Biochemist: This site on Paracoccus SoxS sets helical aspartates among hydrophobic side chains, with arginines nearby. How does a nanobody cover the greasy surface while satisfying the charges?

The target sequence: MLALAVSAVPVGSAARAPADGIAPRGLALVMVDRAGCSFCDAWRREILPGYGAHAIGRALPLAVVPIDGPWPDGLVLDRAPQITPSFLILRDRVEIARLEGYPGARHFWAALDDLILAARPRGTG

The starting nanobody: QVQLVESGGGLVRTGGSLRLSCAASGSISGILAVKWYRQAPGLQREWIATITLSGRVYYASSVEGRFTGSRENEETVYLYLNNLEPEDTAVYYCEVRLLVSGESYWGQGTQVTVSS

Backbone model:
Amino acid sequence: MLALAVSAVPVGSAARAPADGIAPRGLALVMVDRAGCSFCDAWRREILPGYGAHAIGRALPLAVVPIDGPWPDGLVLDRAPQITPSFLILRDRVEIARLEGYPGARHFWAALDDLILAARPRGTG
Amino acid sequence: QVQLVESGGGLVRTGGSLRLSCAASGSISGILAVKWYRQAPGLQREWIATITLSGRVYYASSVEGRFTGSRENEETVYLYLNNLEPEDTAVYYCEVRLLVSGESYWGQGTQVTVSS
Repeated sequence: MLALAVSAVPVGSAARAPADGIAPRGLALVMVDRAGCSFCDAWRREILPGYGAHAIGRALPLAVVPIDGPWPDGLVLDRAPQITPSFLILRDRVEIARLEGYPGARHFWAALDDLILAARPRGTG
Repeated sequence: QVQLVESGGGLVRTGGSLRLSCAASGSISGILAVKWYRQAPGLQREWIATITLSGRVYYASSVEGRFTGSRENEETVYLYLNNLEPEDTAVYYCEVRLLVSGESYWGQGTQVTVSS
């Protein structure tokens, strides 16, 4: 029937999400968590429900990664995260800024704003 | 590639108000921030405001309380200039920095002249 055996592979759909939730090109926010992390739980309660509606969240699609792995392939980080939660801003899977710790709902978005403002331009040596 | 147009400048009396706009055209996905600068003749270009991706605004002390920035949408920001003084006379510029590339683009500027 769908002799789309020819195209059973979903390559023809550009909308198919990567298995790890991080697009190979473009921007992302990675939230690094761990089970039993109270600040991670607070972030999930206070920020996550509105994340996709926020201007920053629309610009930075979200992925959640356990600190102990498995980590997605192909990420280039300045250093291994040591704190949960940590928030990694990626461009083309390369870290361009990082927020270590959750400063609370009142300050989270402003902290991201400031990190984004300070992020390295492409091509800076 | 990205083209920026400032507008809204003009001649206004002391105490008057103007609304400047910075509009981008072209490929502007991932605009990181819009910064406003001004340059009076013979002086260095002065940073006056930054409007962030989320719409927060930071001001230089020289304009805080008199100028108000806002983000209309992903392509347009405004700067409201209130209680203008002759010392505010300058060419006003916007700079856009793209998050995707990190590169900055500048507009051609719009003249603001404040008469006594």

Structural biologist: The structures are modelled, so every binding effect is a prediction, not a measurement. Each mutant is built on, and compared with, the incumbent, the best nanobody so far.

Biochemist: True or false: changing leucine 53 to methionine, in CDR2, alters binding very little.

Structural biologist: True, as predicted, so the incumbent stays. Methionine keeps leucine's contact with target Ile56 and adds Ile116, but binder Ser54 loses its own contact with Ile56, perhaps an even trade.

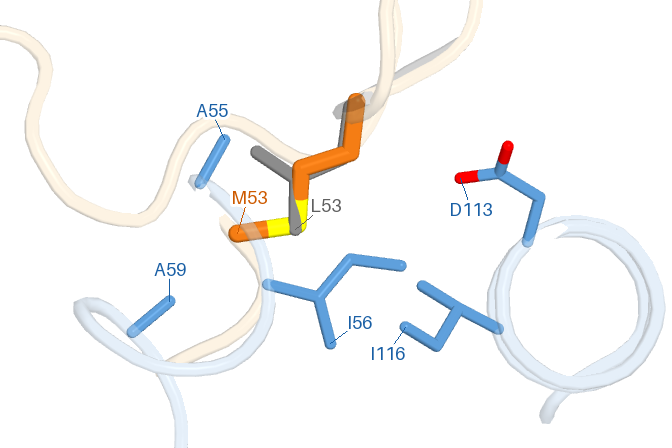
Leucine 53 (gray) to methionine (orange), with target Ile56 and Ile116 in blue. Only one of the repeated predictions is pictured each time, with dashes for its possible hydrogen bonds; some don't hold up in repeat predictions, and the text doesn't count them.

Biochemist: How would serine 54 to leucine, next door, change the interaction?

Structural biologist: It is predicted to strengthen it, and Leu54 is kept. Serine touches target Ile56 and hydrogen-bonds to Asp113. Leucine gives up the side-chain bond, retains the backbone one, and nestles against target His54, Ile56, Trp109 and Asp113. Binder Arg56 also gains a salt bridge to that aspartate. Hydrophobic burial probably outweighs the lost hydroxyl.

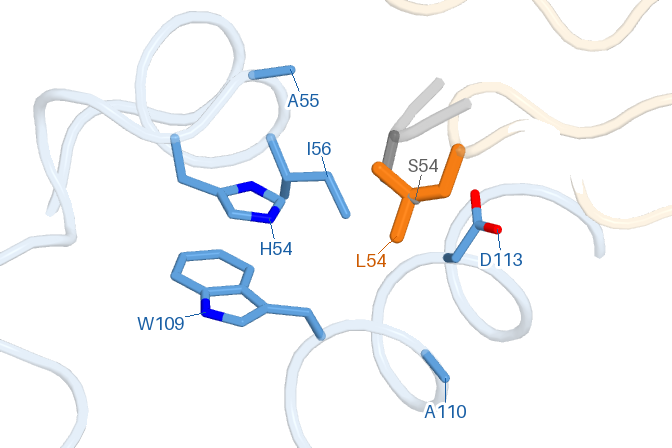
Serine 54 to leucine, with target His54, Ile56, Trp109 and Asp113.

Biochemist: Briefly: leucine 99 to tyrosine, in CDR3, and binding?

Structural biologist: Predicted to impair it greatly. Leucine lies against target Leu27, Ile96 and Ile116, its backbone bonding to Arg91. The mutant cannot be placed reliably; tyrosine may be too large or polar for that patch.

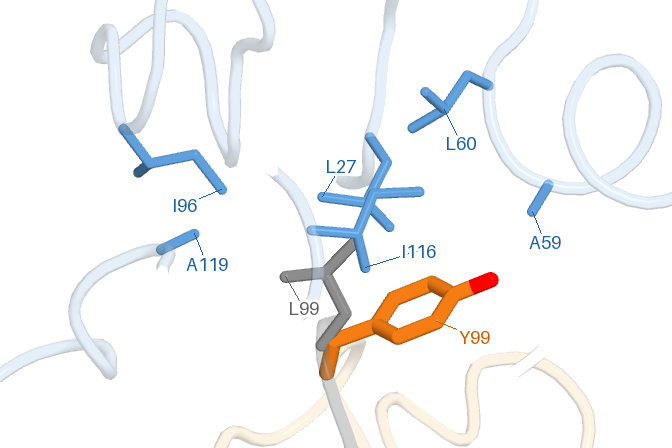
Leucine 99 to tyrosine, with target Leu27, Ile96 and Ile116.

Biochemist: Is the interaction likely to be reinforced by tyrosine 58 to serine, in CDR2?

Structural biologist: No, it is predicted to be badly undermined. Tyrosine hydrogen-bonds to target Asp114 and rests on Leu117. Serine makes no lasting contact, presumably being too short, and binder Leu54 and Leu99 lose some packing too.

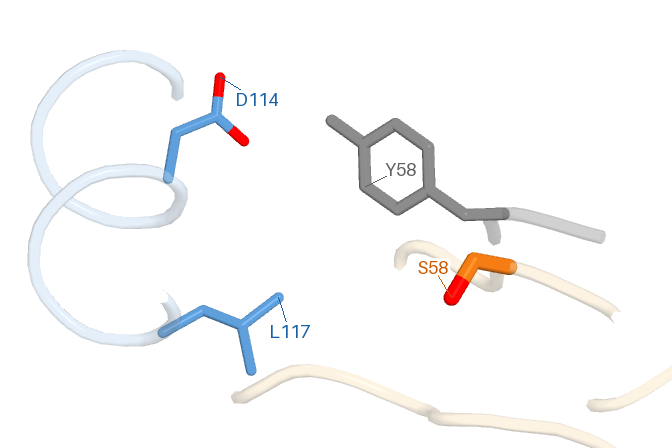
Tyrosine 58 to serine, with target Asp114 and Leu117.

Biochemist: Characterise the outcome of glutamate 103 to phenylalanine, in CDR3.

Structural biologist: Improved predicted binding, giving a new incumbent. Glutamate has no stable partner, whereas phenylalanine lies along Arg122, Gly123 and Gly125 in the target's tail. Binder Ser104 gains backbone hydrogen bonds to those glycines, suggesting the ring helps settle the tail.

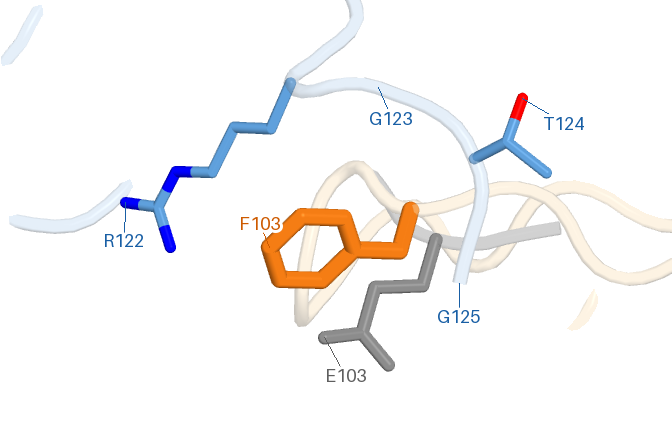
Glutamate 103 to phenylalanine, with target Arg122 through Gly125.

Biochemist: Consider serine 101 to arginine with glycine 102 to aspartate, in CDR3. Do they raise, lower or preserve binding?

Structural biologist: They lower predicted binding sharply. The original residues hydrogen-bond to target Arg122 through backbone. Asp102 instead forms a salt bridge with target Arg91, which Arg101 only grazes, while binder Leu53, Leu54 and Leu99 lose backbone bonds. The loop may need glycine's flexibility, but either change could be responsible.

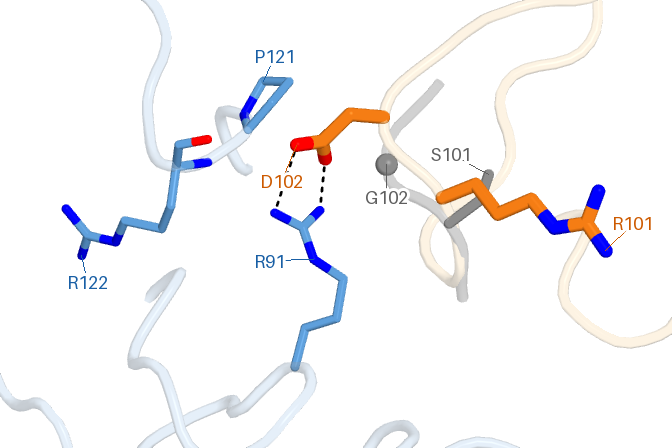
Serine 101 to arginine and glycine 102 to aspartate, with target Arg91, Pro121 and Arg122.

Biochemist: True or false: arginine 56 to valine, in CDR2, changes binding very little.

Structural biologist: False; predicted binding deteriorates severely. Arginine forms salt bridges with target Asp113 and Asp114 and hydrogen-bonds to the Ala110 backbone. Valine's side chain can do neither, which may explain why no dependable complex emerges.

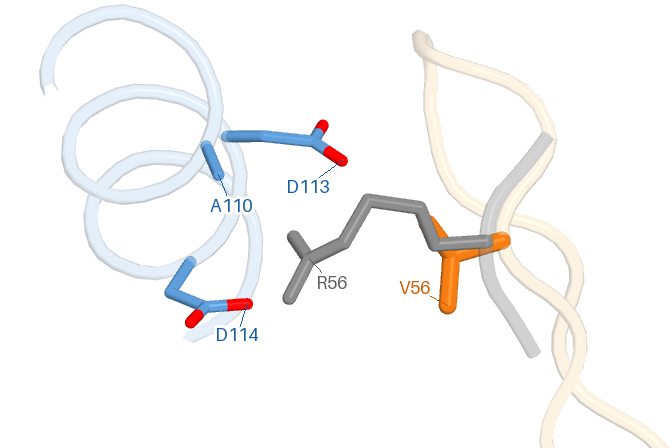
Arginine 56 to valine, with target Ala110, Asp113 and Asp114.

Biochemist: How would threonine 52 to isoleucine, in CDR2, plus serine 101 to alanine affect the interaction?

Structural biologist: They are expected to weaken it greatly. Thr52 hydrogen-bonds to target Asp113 and touches Leu117; Ser101 has its backbone bond to target Arg122. The mutant's placement is uncertain. Losing threonine's hydroxyl is a plausible cause, though not isolated.

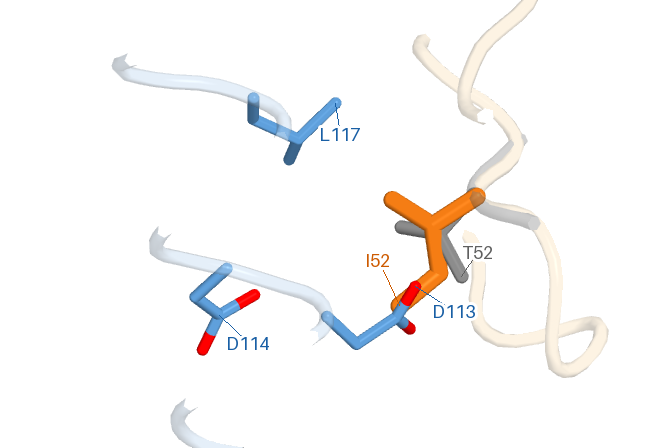
Threonine 52 to isoleucine, laid onto the incumbent's pose, with target Asp113 and Leu117.

Biochemist: Briefly: arginine 56 to tyrosine?

Structural biologist: It heavily impairs predicted binding, leaving no trustworthy arrangement. Tyrosine is large and can hydrogen-bond but, like valine, cannot replace the salt bridges to the target's aspartates. Positive charge seems to matter.

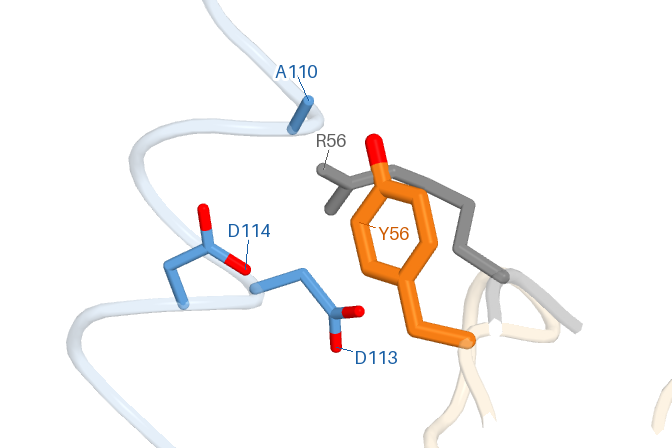
Arginine 56 to tyrosine, with target Ala110, Asp113 and Asp114.

Biochemist: Is binding likely to be reinforced by leucine 32 to glutamine, in CDR1, with leucine 53 to methionine?

Structural biologist: Yes, by prediction, and both carry forward. Neither residue at 32 steadily touches the target, and position 53 keeps its backbone bond to target Asp113. The contacts don't explain the gain.

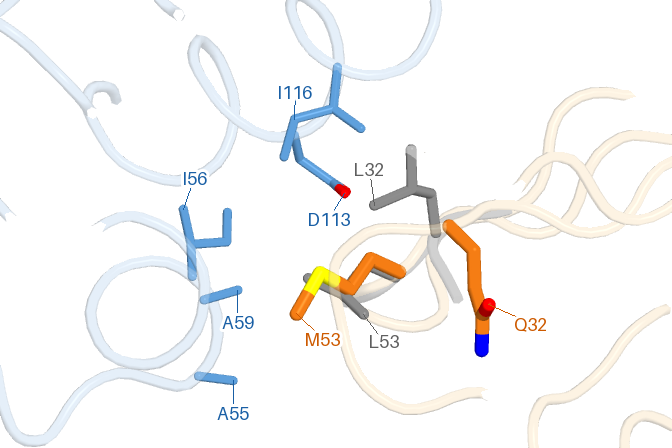
Leucine 32 to glutamine and leucine 53 to methionine, with target Ile56, Asp113 and Ile116.

Biochemist: Characterise the outcome of methionine 53 to leucine with phenylalanine 103 to glutamate.

Structural biologist: Impaired predicted binding, so the incumbent stands. Leucine adds contact with target Ile116 and glutamate forms a salt bridge with Arg122, but the ring's wider packing and binder Ser104's bonds to the tail vanish. That fits phenylalanine's earlier benefit, although position 53 may contribute.

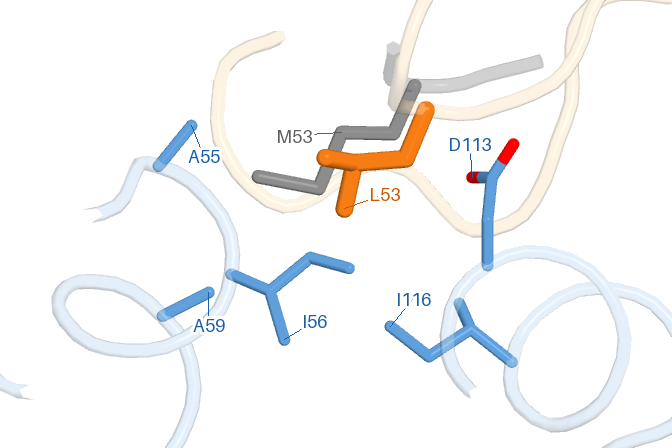
Methionine 53 to leucine, with target Ile56, Asp113 and Ile116.

Biochemist: Consider isoleucine 31 to proline, in CDR1, with valine 100 to glutamine, in CDR3. Is binding raised, lowered or preserved?

Structural biologist: Raised, as modelled, and both are kept. Position 31 has no persistent target contact before or after. Valine rests on target Leu27, while glutamine merely brushes Leu27 and Arg91. These contacts leave the improvement unexplained, and neither change can take sole credit.

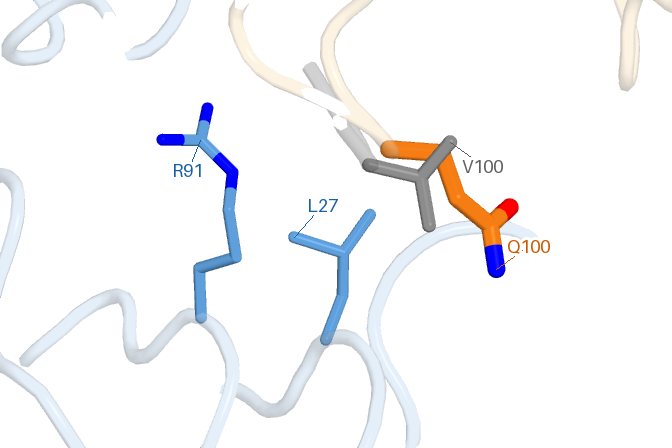
Valine 100 to glutamine, with target Leu27 and Arg91.

Biochemist: True or false: threonine 52 to arginine with leucine 98 to methionine, in CDR3, changes binding very little.

Structural biologist: False; computed binding deteriorates steeply, with no reliable geometry. Leu98 only skims target Arg91, whereas Thr52 hydrogen-bonds to Asp113. Arginine may crowd that spot despite its complementary charge, though methionine cannot be cleared.

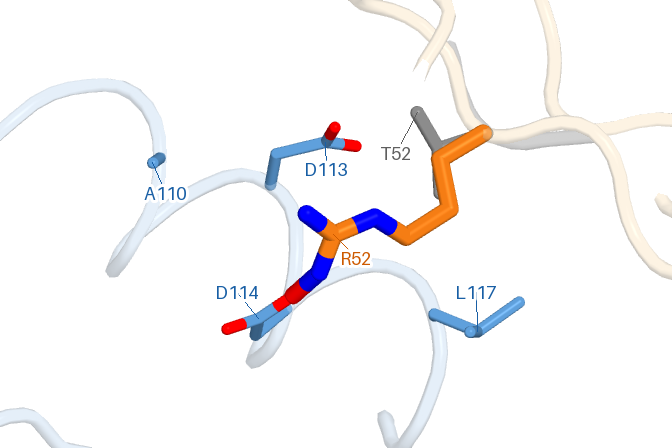
Threonine 52 to arginine, with target Asp113, Asp114 and Leu117.

Biochemist: How would threonine 52 to isoleucine with phenylalanine 103 to tyrosine change the interaction?

Structural biologist: It is predicted to become much weaker, without a convincing bound position. Isoleucine removes the hydroxyl serving target Asp113, while tyrosine adds one to the ring that meets target Arg122. Either could hurt.

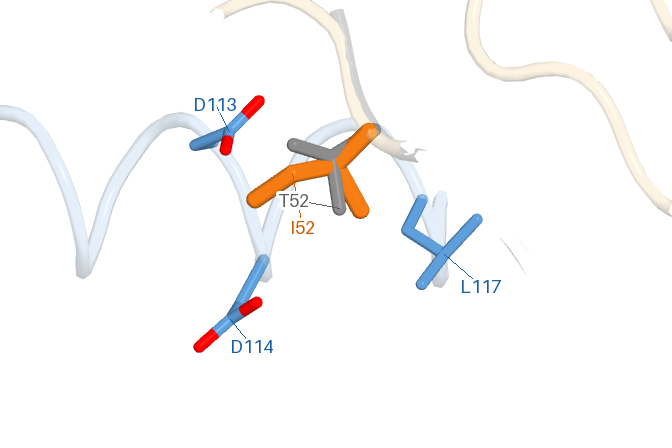
Threonine 52 to isoleucine, overlaid on the incumbent's pose, with target Asp113 and Asp114.

Biochemist: Briefly: threonine 52 to isoleucine with phenylalanine 103 to leucine?

Structural biologist: Predicted binding is greatly impaired, and the new contacts are uncertain. This removes both the hydroxyl at target Asp113 and the ring at Arg122. Every mutant replacing Thr52 fares badly, which implicates it, although it never changes alone.

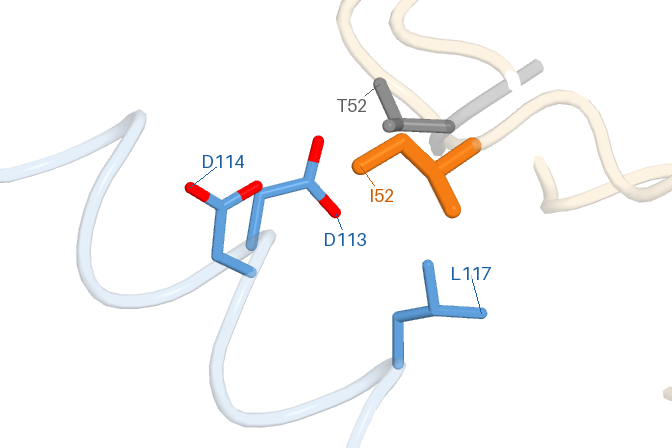
Threonine 52 to isoleucine, with target Asp113, Asp114 and Leu117.

Biochemist: Which design is best overall?

Structural biologist: The one with Pro31, Gln32, Met53, Leu54, Gln100 and Phe103, predicted to bind far better than the starting nanobody.

Its sequence: QVQLVESGGGLVRTGGSLRLSCAASGSISGPQAVKWYRQAPGLQREWIATITMLGRVYYASSVEGRFTGSRENEETVYLYLNNLEPEDTAVYYCEVRLLQSGFSYWGQGTQVTVSS

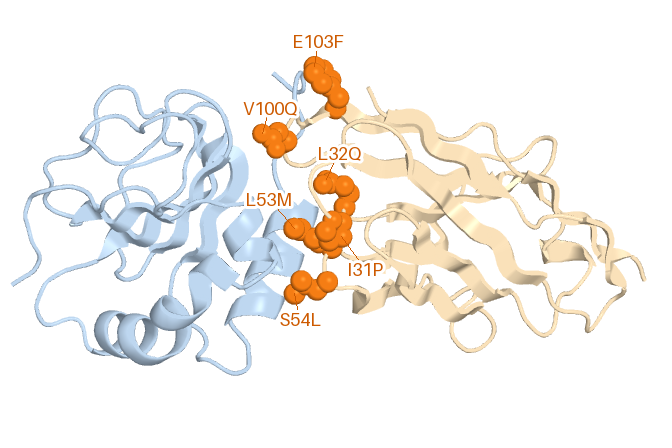
The final complex, target pale blue and binder pale orange, with changed side chains as orange spheres.

Biochemist: So what does this target want from a binder?

Structural biologist: In CDR2, the predictions favor polar partners for target Asp113 and Asp114: positive Arg56, the long-reaching hydroxyl of Tyr58 and probably the compact one of Thr52. Beside them, they favor hydrophobic Leu54 against target Ile56 and Trp109.

In CDR3, they favor aliphatic Leu99 against target Leu27 and Ile116, and aromatic Phe103 against Arg122. Binder Arg97, Ser101 and Gly102 add hydrogen bonds involving backbone.

They argue against neutralising binder position 56, shortening 58, putting tyrosine at 99, replacing Thr52, or trading backbone hydrogen bonds for a new salt bridge.